The target is the epsilon chain of ATP synthase from Planctomycetota, a subunit of the enzyme's central stalk. Its binding site is mostly a face of beta strands, where hydrophobic side chains lie among charged and polar ones.

Target sequence: MPELQCIVVTPEKTLLDEQVDFVALPLYDGELGVLPGHAPMIGRLGAGELRMRIGNDVVRYYVEGGFVEVLDNVVSLVTTHAVSADELEVDEVEEELKSALAQKADSEELLEKRTREVTAARAKLRTALRAHR

The binder is an 84-residue helical miniprotein that meets this face with its second and third helices.

Starting sequence: MREEAKRLKKEVKEFKKIVAKSKMTPDLKRIFNIAIKVQLHILSILIAGKISEKEARRLMRIAYEISEMLKIEFEKFLEEMKKQ

All structures and effects on binding here are computed, and none has been tested experimentally. Every edit is to the binder, and each design is built on and compared with the template, the best design up to that point.

## Design 1: R58L and I66L

Consider R58L and I66L in helix 3, where Arg58 hydrogen-bonds to the backbone of target Ile42 and binder Ile66 rests against target Phe67. Relative to the starting template, predicted affinity is lowered. The variant has no reliable placement on the target. Leucine's side chain cannot make the hydrogen bond, which may contribute.

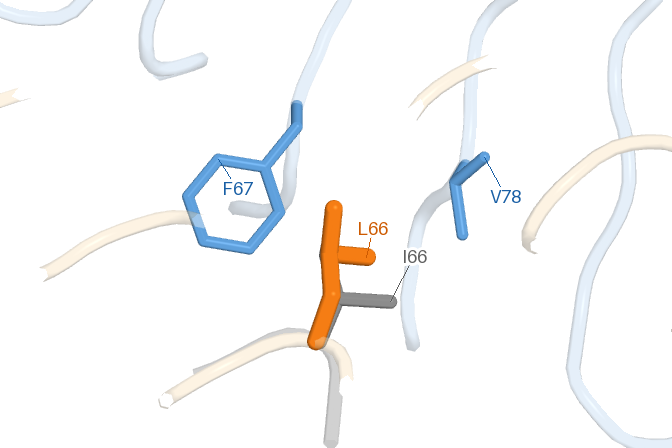
I66L beside target Phe67 and Val78, with the old side chain gray, the new one orange and target residues blue. Here and below, any dashes link polar atoms that lie close in one sampled model; a bond that most other predictions lack is treated as absent in the text.

## Design 2: V38I and E65Q

Binder Val38, in helix 2, touches target Glu69, and binder Glu65, in helix 3, touches target Phe67. As a result of V38I and E65Q, a great deal of predicted affinity is gained, and this becomes the template.

Both positions keep their partners. Elsewhere, binder Asp27, Leu28 and Arg30 pick up target Lys13, Pro11 and Val9 respectively, while binder Ile31 leaves that lysine. Isoleucine may fill the interface better, and neutral glutamine may suit an aromatic neighbor better than a carboxylate does, but their contributions cannot be separated.

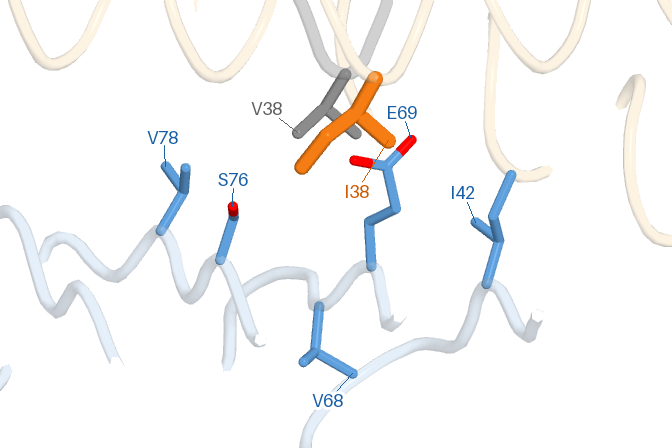
V38I among target Ile42, Glu69, Ser76 and Val78.

## Design 3: D27K and L28V

D27K and L28V replace the helix 2 residues lying against target Lys13 and Pro11. For binding, the pair is predicted to be strongly unfavorable. Neither new residue holds a contact, and binder Arg30 loses target Val9 and Thr14. Repulsion between lysines, or valine's shorter reach, could loosen this end of the helix.

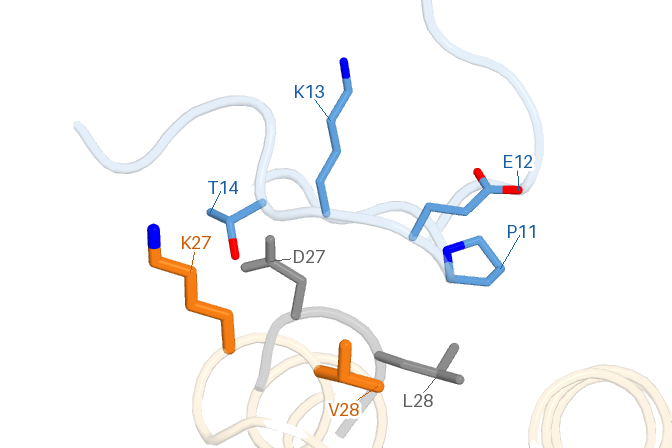
D27K and L28V beside target Pro11, Glu12, Lys13 and Thr14.

## Design 4: R30Y and I62M

Binder Arg30 touches the target at Val9, hydrogen-bonds to its Thr14 and forms a salt bridge with its Asp17. In helix 3, Ile62 covers target Ile42, Gly43 and Phe67. The R30Y, I62M variant is predicted to be a much weaker binder than the template. Its position is uncertain, though tyrosine's inability to form the salt bridge is a plausible cost.

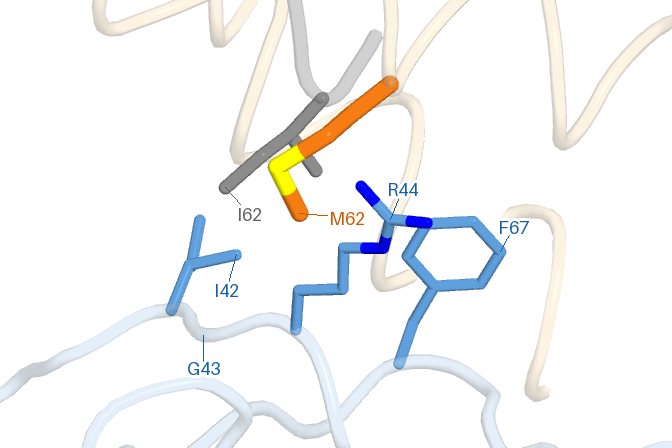
I62M near target Ile42, Gly43, Arg44 and Phe67.

## Design 5: Q65W and M69Y

In helix 3, Gln65 and Met69 share target Phe67, and the methionine also reaches target Val78 and Thr80. Introduced together, Q65W and M69Y are a large setback for predicted binding.

The tryptophan moves to target Arg44, while the tyrosine keeps methionine's partners and adds target Pro11. Helix 2 makes some new contacts but gives up those gained in design 2, so the bulky rings may shift how the binder sits.

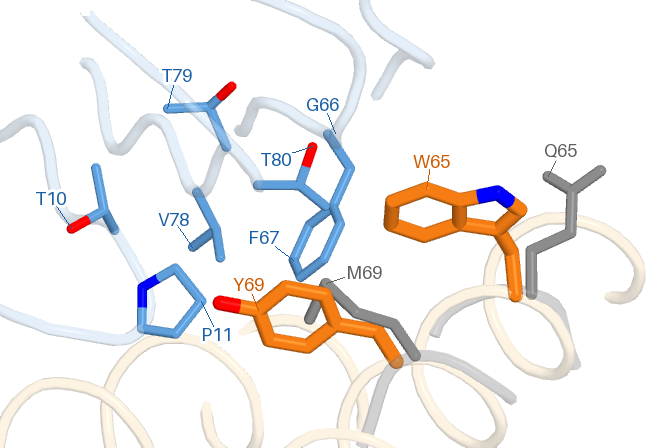
Q65W and M69Y with target Pro11, Phe67, Val78 and Thr80.

## Design 6: K37N and I38R

Two helix 2 residues meet target Glu69, Lys37 through a salt bridge and Ile38 through packing. After K37N and I38R, modeled binding moves sharply downward. The binder adopts a different pose, with the asparagine disengaged and the arginine against target Pro40 and Ile42. Moving the positive charge one position along apparently fails to preserve the hold on the glutamate.

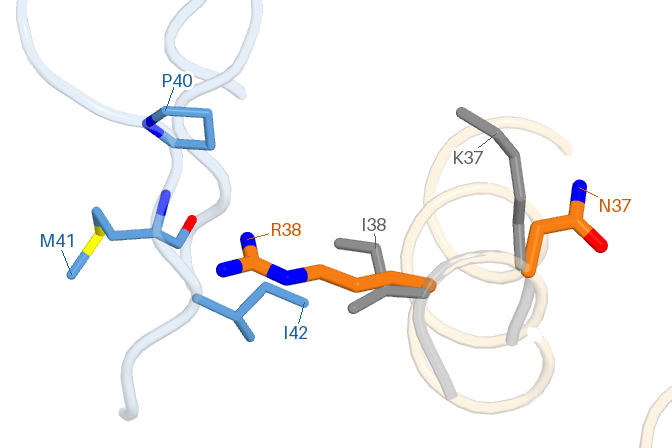
K37N and I38R with target Pro40, Met41 and Ile42, the old binder superposed on the new pose.

## Design 7: I34F and I66L

Consider I34F, at a helix 2 position touching target Val9 and Val78, together with I66L over target Phe67. Relative to the template, predicted affinity is greatly lowered.

The new ring extends to target Ile7 and Ser76, and the leucine keeps its partner, but the packing gained in design 2 disappears again. A broader contact in one place may come at the expense of the fit nearby.

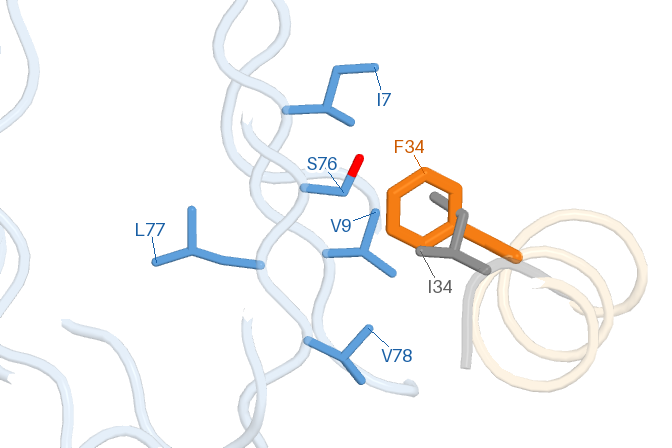
I34F against target Ile7, Val9, Ser76 and Val78.

## Design 8: D27S and I66W

Binder Asp27 lies against target Lys13, and binder Ile66 against target Phe67. With D27S and I66W, much of the predicted affinity is lost. No convincing complex emerges. Tryptophan may be too large here, and serine removes a negative charge beside the lysine.

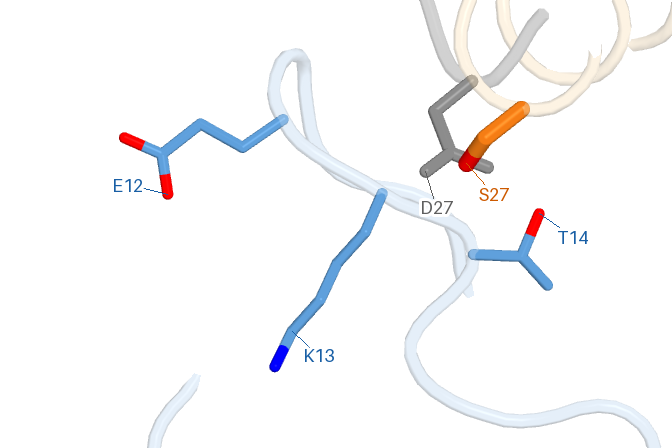
D27S next to target Glu12, Lys13 and Thr14.

## Design 9: R30K and I38V

R30K changes the residue that engages target Val9, Thr14 and Asp17, while I38V restores the starting valine beside target Glu69. The computed effect is strongly unfavorable, and the binding mode is unresolved. Lysine keeps the charge but lacks arginine's branched set of hydrogen-bond donors, and valine offers less packing surface. Either could matter.

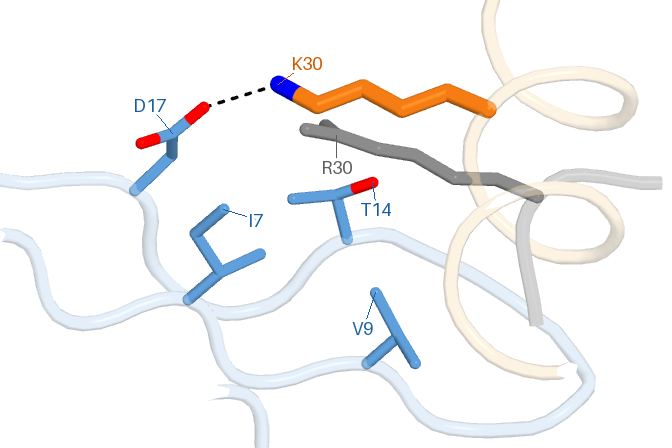
R30K with target Ile7, Val9, Thr14 and Asp17.

## Design 10: I66W and E73H

Along helix 3, Ile66 meets target Phe67, and binder Glu73 meets the target's loop residues Pro11 and Thr80. The I66W, E73H variant is expected to bind far more weakly than the template. As in design 8, it cannot be placed reliably, which fits crowding by the tryptophan without isolating it as the cause.

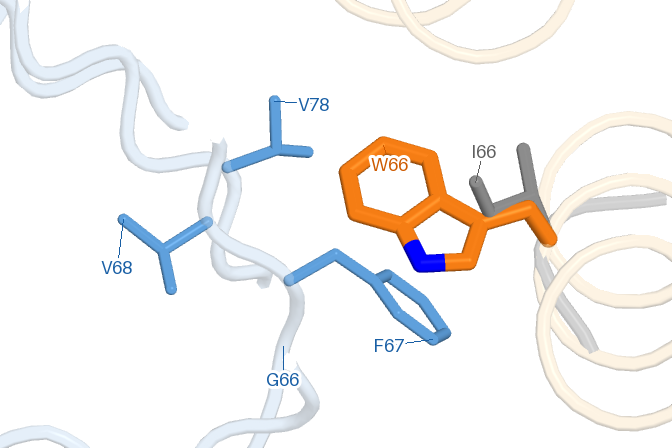
I66W near target Gly66, Phe67, Val68 and Val78, with the variant superposed on the template's pose.

## Design 11: K37M and H41R

Binder Lys37 forms a salt bridge with target Glu69. One helical turn on, His41 hydrogen-bonds to the same glutamate and touches target Ile42 and Leu71. Introduced into this binder, K37M and H41R are an improvement for predicted binding, and both pass into the new template.

Binder Arg41 now supplies the salt bridge and lies against target Glu69 and Leu71, while the methionine only grazes target Glu69 and Ser76. Binder Ala35 and Met69 ease off target Val78. Position 41 may be the better place from which to pair with the glutamate, though neither edit is tested alone.

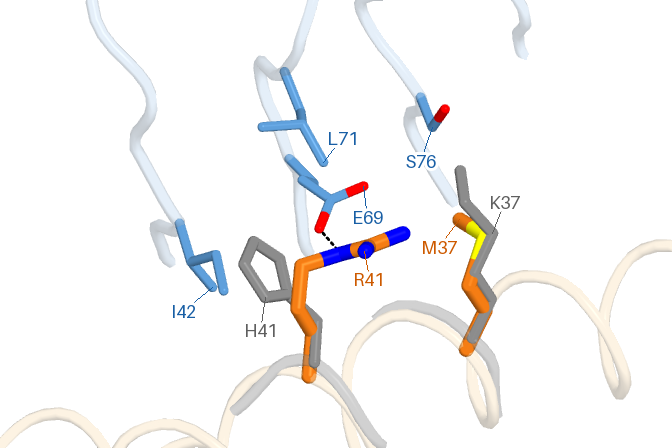
K37M and H41R with target Ile42, Glu69, Leu71 and Ser76.

## Design 12: R30K and R41M

Binder Arg30 and Arg41 form salt bridges with target Asp17 and Glu69 respectively. After R30K and R41M, modeled binding moves steeply downward. The lysine touches target Val9 and Thr14, and the methionine touches target Ile42, Glu69 and Leu71, but both salt bridges are gone. That loss is a likely reason, along with some lost packing on helix 3.

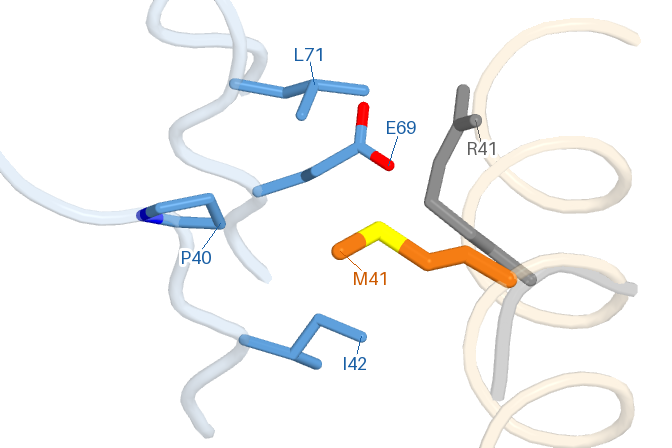
R41M among target Pro40, Ile42, Glu69 and Leu71.

## Design 13: R30N and I62Y

Consider R30N, at the arginine paired with target Asp17, and I62Y, at a position now touching target Gly43 and Phe67. Predicted affinity falls far below the template's.

Asparagine keeps the hydrogen bond to target Thr14, but neither the salt bridge nor the contact with target Val9. Tyrosine adds target Arg44, while binder Leu59 and Met69 lose target Ile42 and Phe67 respectively. The missing charge and a displaced helix 3 could both contribute.

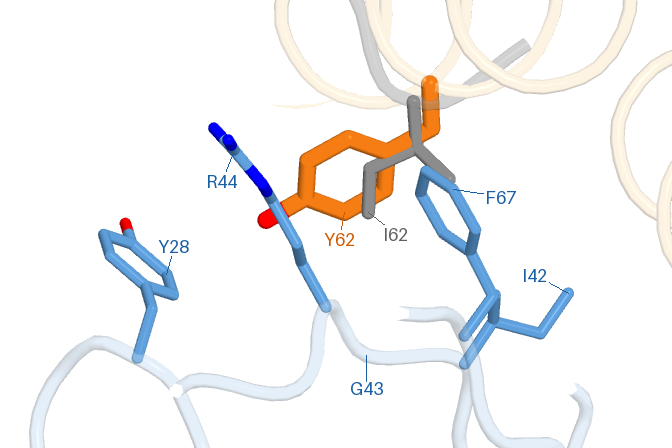
I62Y with target Ile42, Gly43, Arg44 and Phe67.

## Design 14: A35H and I62T

Binder Ala35, in helix 2, just brushes target Val78, and binder Ile62 sits on target Gly43 and Phe67. As a result of A35H and I62T, predicted affinity is lost by a wide margin. There is no trustworthy pose to explain why. Histidine may not fit alanine's space, or threonine may be too small and polar for its patch.

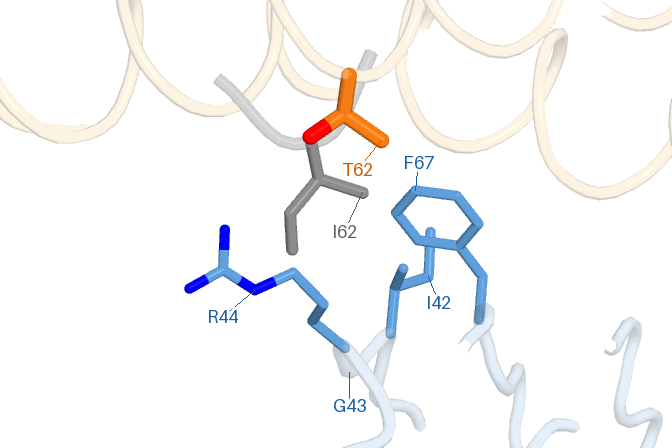
I62T beside target Ile42, Gly43, Arg44 and Phe67.

## Design 15: Q65L and E73P

Q65L replaces a residue now touching target Arg44 and Phe67, and E73P replaces one touching target Pro11 and Thr80. The combination is computed to be highly unfavorable. The interface is left undefined, but proline lacks a backbone amide hydrogen and could disrupt helix 3, masking whatever the leucine does.

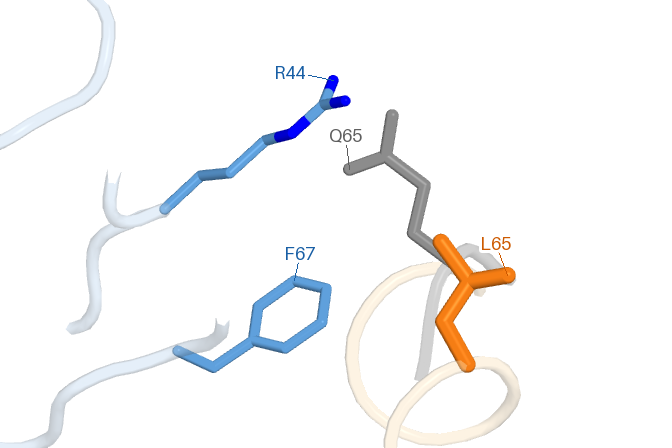
Q65L next to target Arg44 and Phe67.

## Design 16: R30D and I66S

R30D reverses the charge facing target Asp17, and I66S places a small polar residue where isoleucine meets target Phe67. This variant is predicted to be a far weaker binder than the template, with no settled position on the target. Repulsion between aspartates and lost hydrophobic packing are both reasonable suspects.

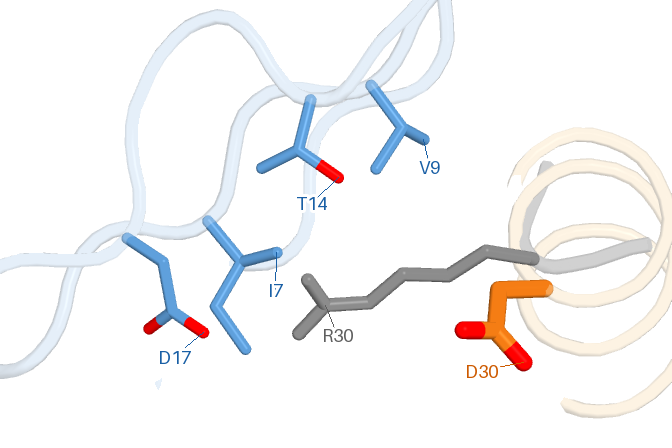
R30D near target Val9, Thr14 and Asp17, with the variant superposed on the template's pose.

## The overall result

Design 11 ranks best, carrying K37M, V38I, H41R and E65Q. Its interface is modeled with confidence, and its predicted binding is far better than the starting design's.

Final sequence: MREEAKRLKKEVKEFKKIVAKSKMTPDLKRIFNIAIMIQLRILSILIAGKISEKEARRLMRIAYQISEMLKIEFEKFLEEMKKQ

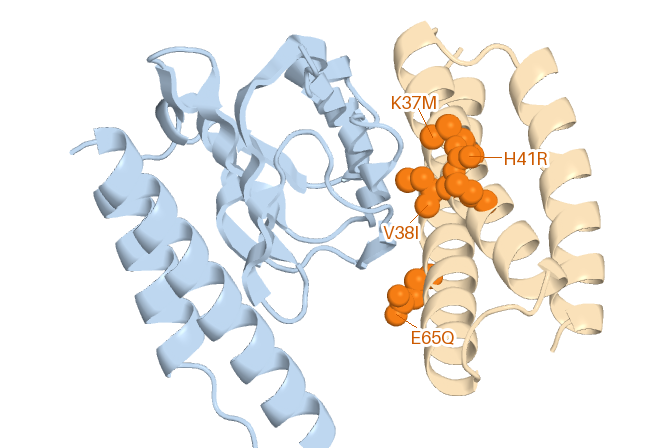
The whole final complex, with the target pale blue, the binder pale orange and side chains that differ from the start as orange spheres.

## What this target wants

The predictions favor a hydrophobic center flanked by two arginines on helix 2. Binder Arg30 engages target Thr14 and Asp17, and binder Arg41 pairs with target Glu69. Between them, binder Ile31 and Ile34 cover target Val9 and Val78, and binder Ile38 lies against the glutamate. Binder Asp27 and Leu28 fit the target's Pro11 to Lys13 segment.

On helix 3, the favored design surrounds target Phe67 with aliphatic Ile62 and Ile66, flexible Met69 and neutral Gln65. Binder Arg58 donates a hydrogen bond to the backbone of target Ile42, against which the binder's own Ile42 and Leu59 pack, and binder Glu73 meets target Pro11 and Thr80.

Because the edits come in pairs, warnings about single positions remain inferences. The predictions argue against replacing either helix 2 arginine, even with lysine at position 30. They also disfavor designs with aromatic rings at binder positions 34, 35, 62, 65, 66 or 69, small polar residues at 62 or 66, positive charge at 27 or 38, or proline in helix 3. They favor side chains that fill the existing space while leaving both salt bridges intact.